Side-chain swaps in a minibinder against a Nocardia LysR-type protein

Our target is an HTH LysR-type domain-containing protein from Nocardia, or possibly one domain of it: MLDLYQLAQFLEVAEQLSFTGAARKLHVTQQTLSTAVQRLERQLGVTLFERTTRRVVLTDAGRALRDGSRTLLMVSREVTTRTQQADNTSRPSD

We start from this 75-residue minibinder: SSDADDSRNIRRFAKIIIPLAKQVLRRLEDFIERYADDEEERERYEKLKEQLKDLIRKFKKIADAADDDDDDDDQ

Modelled complex:
């Protein structure tokens, strides 16, 4: 099943246009990140990065996923952060 | 890969993304119900909710439009 962590891995590569840079930020090896992205491509049945270039370039599907991932991850992070803040300041009792 | 294969792959892609986006939308709705007490905060979260709904609508249009276009084979 597709999850938000897979999207976060993809989005970091898509934002940096660099597997090495994204892997460093995510604290994984470049090889691990490349394998994770290839697995995501297989799950979705699309190619997210152009295969014919030496530079990191998004496909049309890659751009659509990037834009969607930005929204999905932004909302997820906001909800998580605000829920944690509410728990820290005092939760309403049942 | 042909244009027809790319269109089917993009439709499948959209159909896979929609459930994840709906899950995130439900988490936001649950958060608003439980924690968003301030009127300015609620307005901000309603805006985020509309952004998610627009994203889901966009992917649904991609998936539905491709289904309609598959009628070019009348066999």

The site is mostly helical. Target residues Leu2, Leu4, Leu7, Leu44, Val46 and Leu65 offer a greasy surface, which continues along Gly68, Thr71, Leu72, Val75 and Val79 to the charged Glu78 and Arg82. The binder lays two helices against it. Every structure and outcome here is computed rather than measured, with effects on binding inferred from how the modelled interfaces rate. All swaps are in the binder, and each mutant is built on and compared with the best so far, our working design.

We begin with glutamate 41 to methionine, in the binder's second helix, where the glutamate forms a salt bridge with target Arg82. The swap is predicted to destabilize the complex. Met41 finds no lasting partner, so we have probably given up a charge pair for nothing. We keep the starting design.

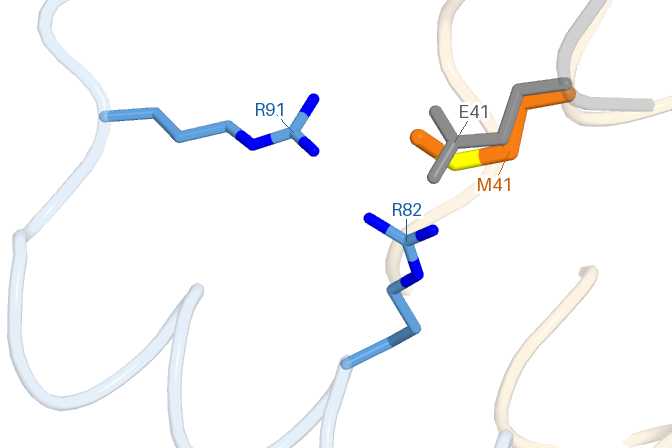
Glutamate 41 to methionine near target Arg82 and Arg91, with the old side chain gray, the new one orange and target residues blue. Dashes in these pictures mark polar contacts in a single prediction; the description keeps to bonds found in a majority of the models.

Next, in the first helix, we take asparagine 9 to glycine, isoleucine 17 to valine and phenylalanine 31 to valine. Asn9 hydrogen-bonds to the backbone of target Gly45, Ile17 rests on target Leu44 and Leu65, and Phe31 on target Val79 and Arg82. The calculation strongly favors this mutant, which becomes the working design. Gly9 and Val17 only graze the target, while Val31 keeps its predecessor's partners. Binder Arg27 now reaches target Val79, and binder Tyr35 gains packing and a backbone hydrogen bond with target Arg82, although binder Tyr45 loses its hydrogen bonds. Smaller side chains may let the helix settle differently, but we cannot credit any single swap.

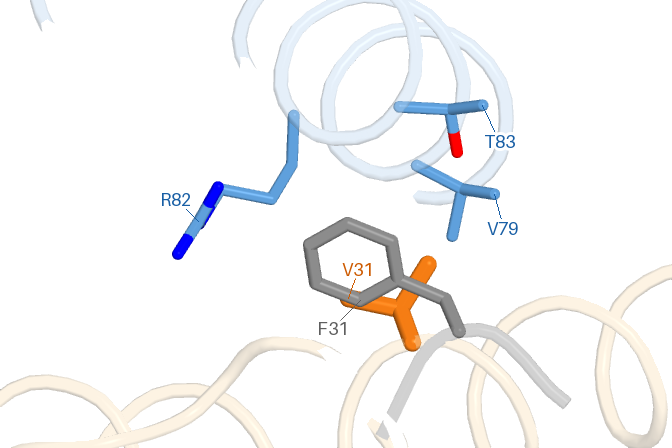
Phenylalanine 31 to valine, beside target Val79, Arg82 and Thr83.

Now consider leucine 20 to tyrosine. This first-helix leucine nestles among target Leu2, Leu4 and Leu7. The swap is disfavored by the calculation, so the leucine stays. Tyrosine holds target Leu4 and reaches Leu72 but lets go of Leu2 and Leu7, suggesting that a long, flat ring fits this cluster less well.

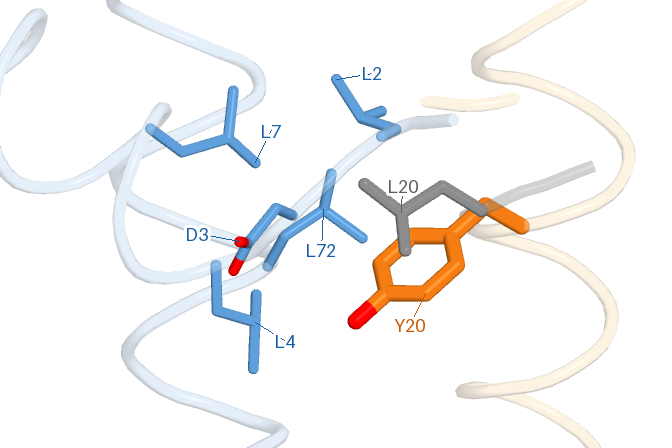
Leucine 20 to tyrosine, among target Leu2, Leu4, Leu7 and Leu72.

Another mutant combines arginine 27 to methionine, valine 31 to isoleucine, tyrosine 45 to arginine and phenylalanine 59 to leucine. Arg27 hydrogen-bonds to target Ser76 and Thr80 and shares target Val79 with Val31. Both Val31 and Tyr45 touch target Arg82, and Phe59 touches target Ala64. The set is predicted to destabilize the complex greatly, and we drop it. No reliable bound arrangement emerges. Lost hydrogen bonds or a new positive charge near target Arg82 could contribute, but that is conjecture.

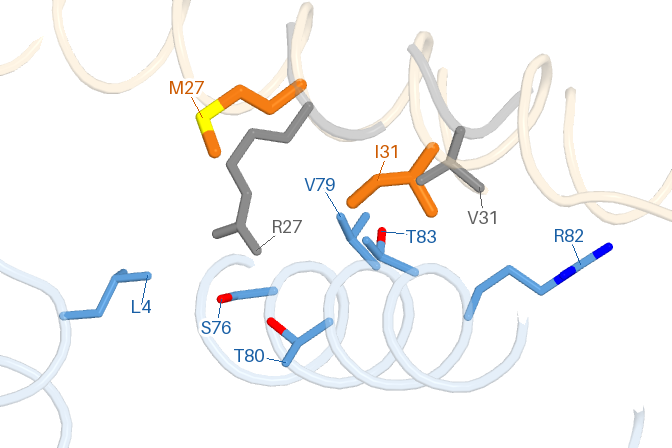
Valine 31 to isoleucine and arginine 27 to methionine, laid onto the earlier pose near target Ser76, Val79, Thr80 and Arg82.

What about isoleucine 16 to alanine? The isoleucine projects from the first helix onto target Leu2 and Leu44. This swap is predicted to stabilize the complex, and we carry it forward. Ala16 keeps only target Leu2, but binder Phe13, a turn away, gains target Ala61. Trimming one side chain may give its neighbor room to seat more fully.

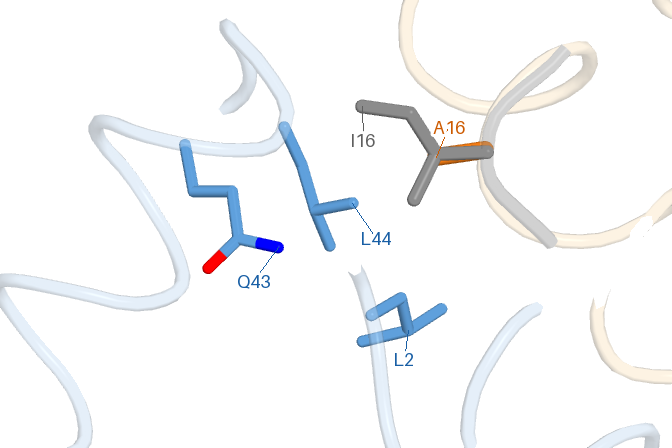
Isoleucine 16 to alanine, with target Leu2, Gln43 and Leu44.

On the second helix we try leucine 55 to threonine, where the leucine covers target Gly68, Thr71 and Leu72. The calculation disfavors it, and we keep the leucine. Threonine retains only target Gly68. Some packing appears elsewhere, but binder Phe13 loses its backbone hydrogen bond with target Leu44 and its hold on target Val46 and Ala61. The cost may therefore come partly from a shift across the interface.

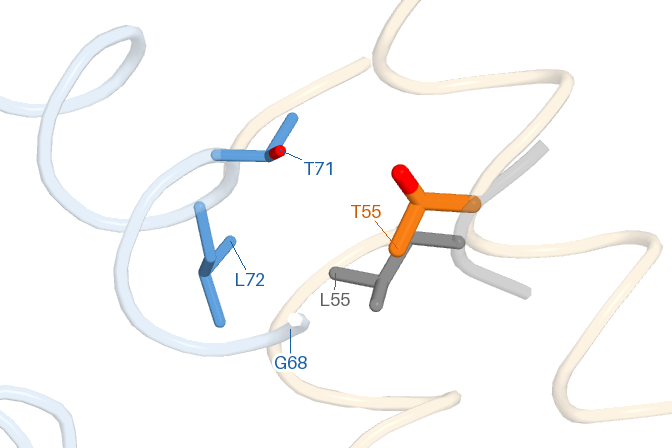
Leucine 55 to threonine, facing target Gly68, Thr71 and Leu72.

Two turns back comes leucine 48 to lysine. This leucine lies against target Met74, Val75 and Glu78. The swap is predicted to destabilize the complex and is set aside. Lysine still touches target Val75 and Glu78, but it loses Met74 and forms no salt bridge. In this setting, its charge seems to bring nothing that makes up for the leucine.

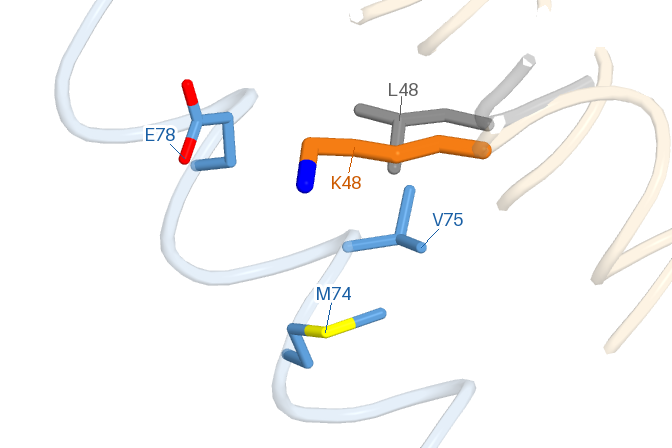
Leucine 48 to lysine, facing target Met74, Val75 and Glu78.

We then combine isoleucine 10 to glycine, proline 19 to alanine, glutamate 41 to methionine and tyrosine 45 to leucine. Ile10 brushes target Val46, Pro19 has no regular partner, and Glu41 and Tyr45 both lean on target Arg82, the glutamate with its salt bridge. The combination is favored by the calculation and becomes our working design.

Gly10 and Ala19 remain marginal to the interface, Met41 now lies against target Arg82, and Leu45 skims target Glu78 and Arg82. Binder Arg34 gains target Ala86 and a salt bridge to target Asp87, and binder Tyr35 hydrogen-bonds to the backbone of target Arg82, while binder Leu28 loses target Val75. Removing a proline may regularize the first helix, though no mutant isolates that. Notice that the methionine, disfavored alone earlier, comes along in this set.

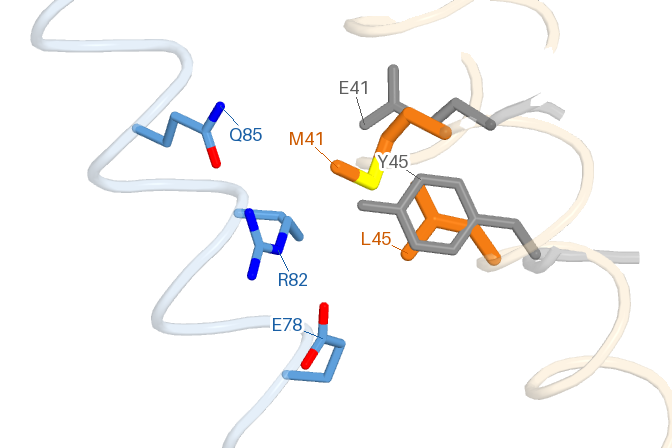
Tyrosine 45 to leucine and glutamate 41 to methionine, near target Glu78, Arg82 and Gln85.

On this background we repeat leucine 48 to lysine, with the leucine still on target Met74, Val75 and Glu78. Predicted stability is essentially unchanged, and the working design stands. Lysine keeps only target Met74, but binder Leu45 now settles against target Glu78, which may compensate.

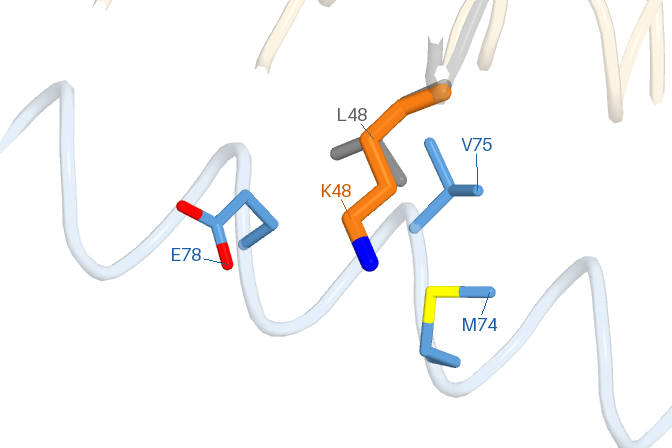
Leucine 48 to lysine, with target Met74, Val75 and Glu78.

Now take arginine 34 to serine, leucine 45 to isoleucine and leucine 55 to alanine together. Arg34 touches target Ala86 and pairs with target Asp87, Leu45 skims target Glu78 and Arg82, and Leu55 covers target Gly68, Thr71 and Leu72. This mutant is strongly disfavored by the calculation, and we discard it. The binder cannot be placed with confidence. Removing a salt bridge and a distant hydrophobic contact at once is plausibly too much.

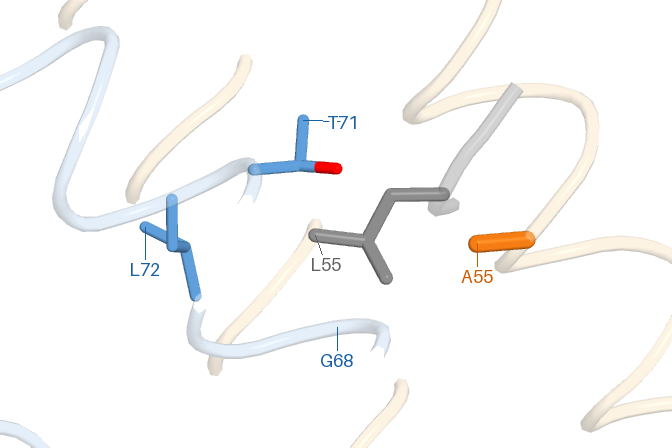
Leucine 55 to alanine, opposite target Gly68, Thr71 and Leu72.

The next mutant carries valine 24 to arginine, leucine 28 to alanine, tyrosine 35 to proline and leucine 48 to alanine. Val24 touches target Leu4, Leu72 and Val75, and Leu28 meets target Val79. Tyr35 lies on target Arg82 and Ala86 and hydrogen-bonds to their backbones, while Leu48 spans target Met74, Val75 and Glu78. The prediction is a large destabilization, so none is kept. Arg24 loses target Val75, both alanines make less contact, and Pro35 disengages. Binder Leu20, Arg27 and Arg34 lose packing too. A charge in a greasy patch, thinner packing and a helix-breaking proline could all contribute.

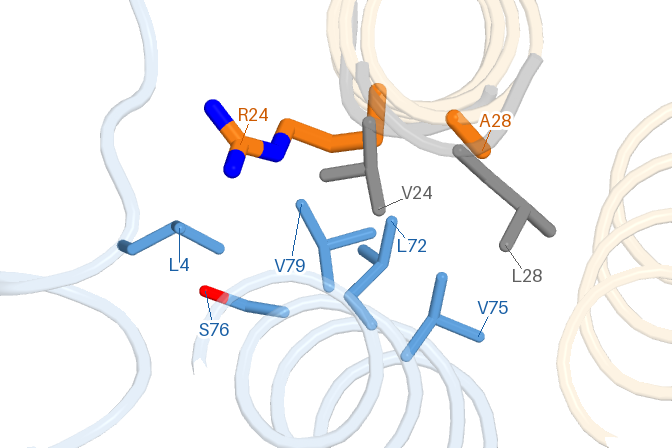
Valine 24 to arginine and leucine 28 to alanine, near target Leu4, Leu72, Val75 and Val79.

We return to leucine 55 to threonine, again starting from contacts with target Gly68, Thr71 and Leu72. This time the calculation is indifferent, and the leucine stays. Threonine only grazes those partners. Binder Ala21 and Leu52 pick up target Leu72 as binder Val24 releases it, and binder Leu48 and Leu52 lose target Val75. Binder Phe13 keeps its contacts, which may be why the swap is now tolerated.

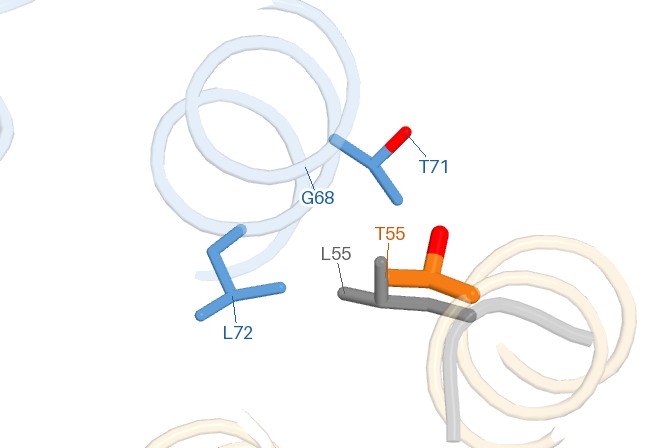
Leucine 55 to threonine, beside target Gly68, Thr71 and Leu72.

Aspartate 72 to glutamate changes the binder's acidic tail, where the aspartate has no persistent target contact. The predicted effect is neutral, and we leave the design alone. Glutamate finds no partner either and carries the same charge, so presumably little changes for the target.

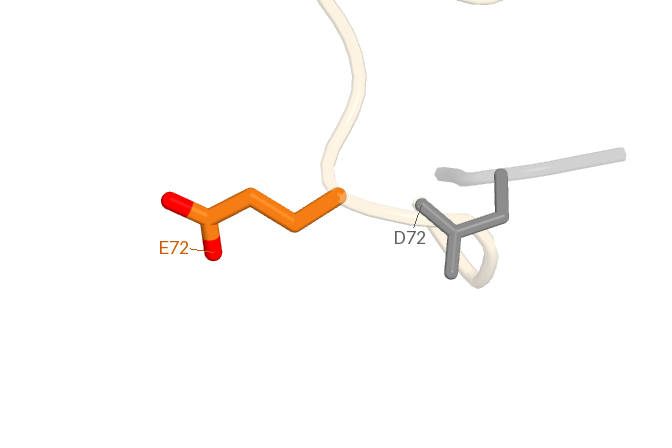
Aspartate 72 to glutamate, with the old binder laid onto the new pose and no target residue near enough to draw.

Suppose we combine arginine 27 to glutamine, leucine 48 to lysine, glutamine 51 to methionine and leucine 55 to threonine. Arg27 rests on target Val79, Gln51 brushes target Thr71 and Met74, and both leucines have their familiar partners. The calculation neither favors nor disfavors the set, so it is not adopted. Gln27 and Thr55 make only glancing contact, Lys48 touches target Met74 and Glu78, and Met51 lies on target Met74. New packing by binder Ala21, Leu45 and Leu52 may offset the losses.

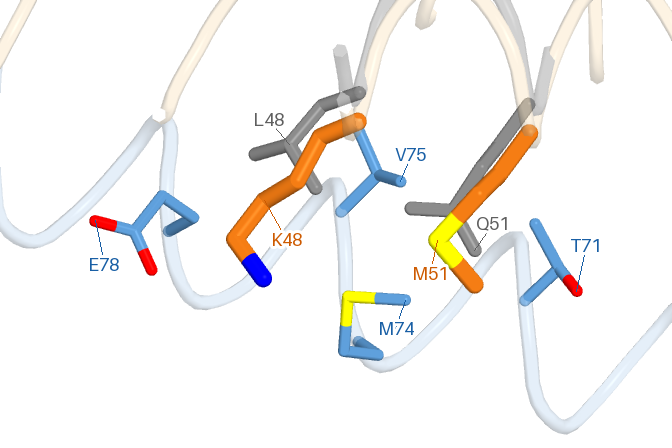
Leucine 48 to lysine and glutamine 51 to methionine, with target Thr71, Met74, Val75 and Glu78.

At the start of the first helix we try serine 2 to proline, replacing a residue with no steady partner. Predicted stability stays about level, and we keep the serine. Proline does not engage the target either, and it is probably harmless because a helix's first turn accommodates it readily.

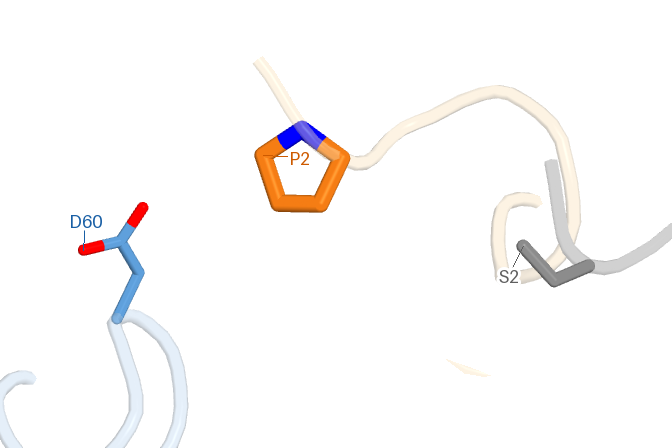
Serine 2 to proline, with the old binder laid onto the new pose and target Asp60 drawn.

Then come alanine 4 to isoleucine, arginine 27 to glutamine and leucine 48 to lysine. Binder Ala4 is off the interface, Arg27 meets target Val79, and Leu48 meets target Met74, Val75 and Glu78. The calculation shows no real preference, leaving the working design in place. Ile4 stays unengaged and Gln27 only skims target Val79. Lys48 retains the leucine's partners and binder Leu45 adds target Glu78, so the packing changes may roughly cancel.

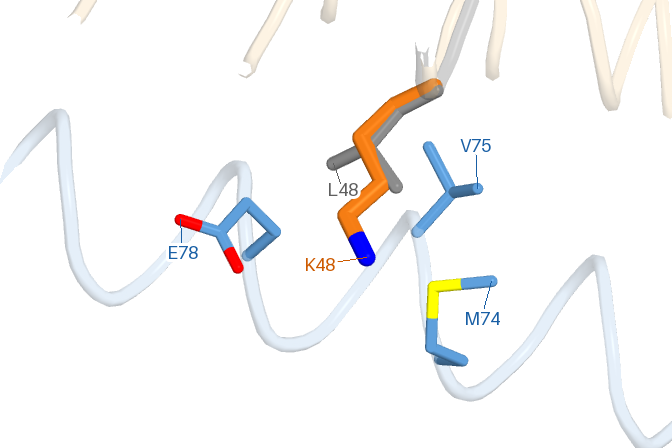
Leucine 48 to lysine, alongside target Met74, Val75 and Glu78.

A related mutant joins leucine 48 to lysine, glutamine 51 to methionine and aspartate 74 to leucine. Leu48 has the same partners, Gln51 lightly touches target Thr71 and Met74, and binder Asp74 sits free in the tail. The complex is predicted to be about as stable as before, and we carry nothing forward. Lys48 preserves the contacts, Met51 settles on target Thr71 and Met74, and binder Leu45 reaches target Glu78, while the tail leucine stays free. The contacts do not explain why this extra packing earns nothing.

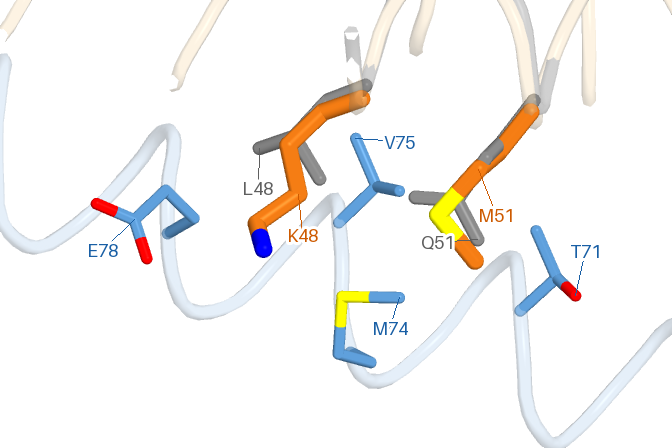
Leucine 48 to lysine and glutamine 51 to methionine, facing target Thr71, Met74, Val75 and Glu78.

Back on the first helix, we take valine 17 to isoleucine, leucine 20 to glutamine, arginine 34 to methionine and tyrosine 35 to lysine. Val17 grazes target Leu2, Leu65 and Leu72, and Leu20 sits among target Leu2, Asp3, Leu4 and Leu7. Between them, Arg34 and Tyr35 hold target Arg82, Ala86 and Asp87. The calculation disfavors this mutant, and we pass it over. Ile17 rests on target Leu65, but Gln20 keeps only target Leu4. Met34 and Lys35 retain some packing without the salt bridge or hydrogen bonds. Either the thinned leucine cluster or the missing polar links could account for the result.

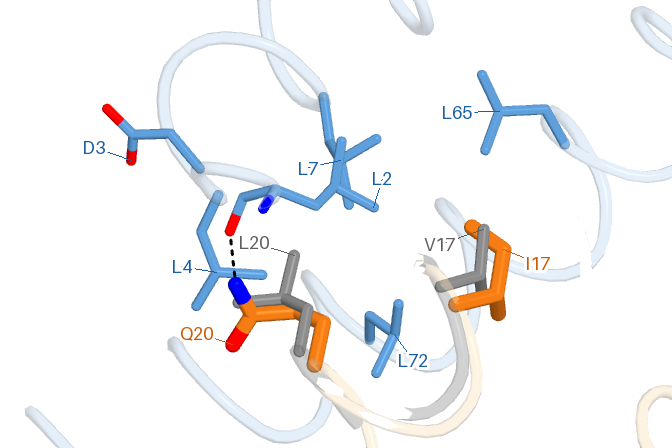
Leucine 20 to glutamine and valine 17 to isoleucine, among target Leu2, Leu4, Leu7, Leu65 and Leu72.

Now consider phenylalanine 13 to asparagine, leucine 20 to histidine and leucine 28 to alanine. Phe13 lies among target Leu44, Val46, Ala61, Ala64 and Leu65, Leu20 occupies the target's leucine cluster, and Leu28 touches target Val79. These swaps are predicted to destabilize the complex severely and are not kept. There is no trustworthy pose to inspect, but polar or small side chains probably cover these hydrophobic patches poorly.

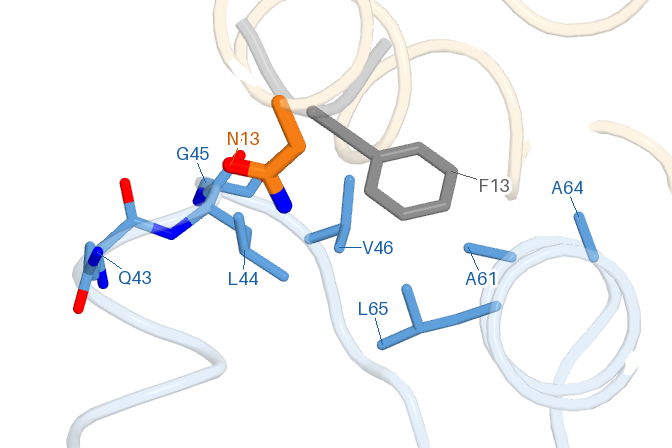
Phenylalanine 13 to asparagine, laid onto the earlier pose near target Leu44, Val46, Ala61, Ala64 and Leu65.

The best design overall is therefore the one with Gly9, Gly10, Ala16, Val17, Ala19, Val31, Met41 and Leu45. The calculation strongly favors it over the start, and its interface is predicted with confidence. Here is its sequence: SSDADDSRGGRRFAKAVIALAKQVLRRLEDVIERYADDEEMRERLEKLKEQLKDLIRKFKKIADAADDDDDDDDQ

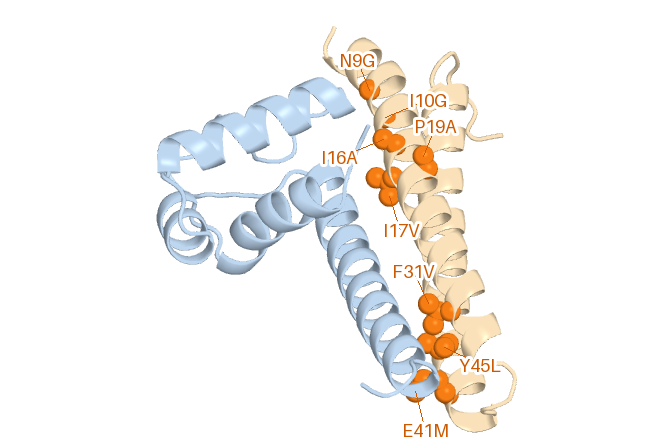
The whole final complex, with the target pale blue, the binder pale orange and side chains that differ from the start as orange spheres.

So what does this target want? The predictions favor a hydrophobic stripe along the binder's first helix, with Phe13 in the patch around target Leu44 and Leu65, Leu20 among the target's N-terminal leucines, Val24 on target Leu4, Leu72 and Val75, and Leu28 on target Val79. Of these, only position 20 is tested alone, and there leucine is preferred to tyrosine. Beside the stripe they favor small side chains, namely alanine at 16 and, as part of a set, valines at 17 and 31. The stripe ends in polar links, from binder Arg34 to target Asp87 and from binder Tyr35 to the target backbone at Arg82 and Ala86.

On the second helix, binder Leu48, Leu52, Leu55 and Phe59 cover the target from Ala64 to Glu78. Lysine at 48 and threonine at 55 are tolerated in the final background but disfavored in an earlier one, so leucine is the safer choice, and swaps at the chain ends bring no predicted gain. What the predictions most consistently warn against is weakening contacts along the first helix's stripe or its polar end in combination with other swaps, whether by shrinking the hydrophobic anchors, making them polar or charged, or removing the salt bridge and hydrogen bonds.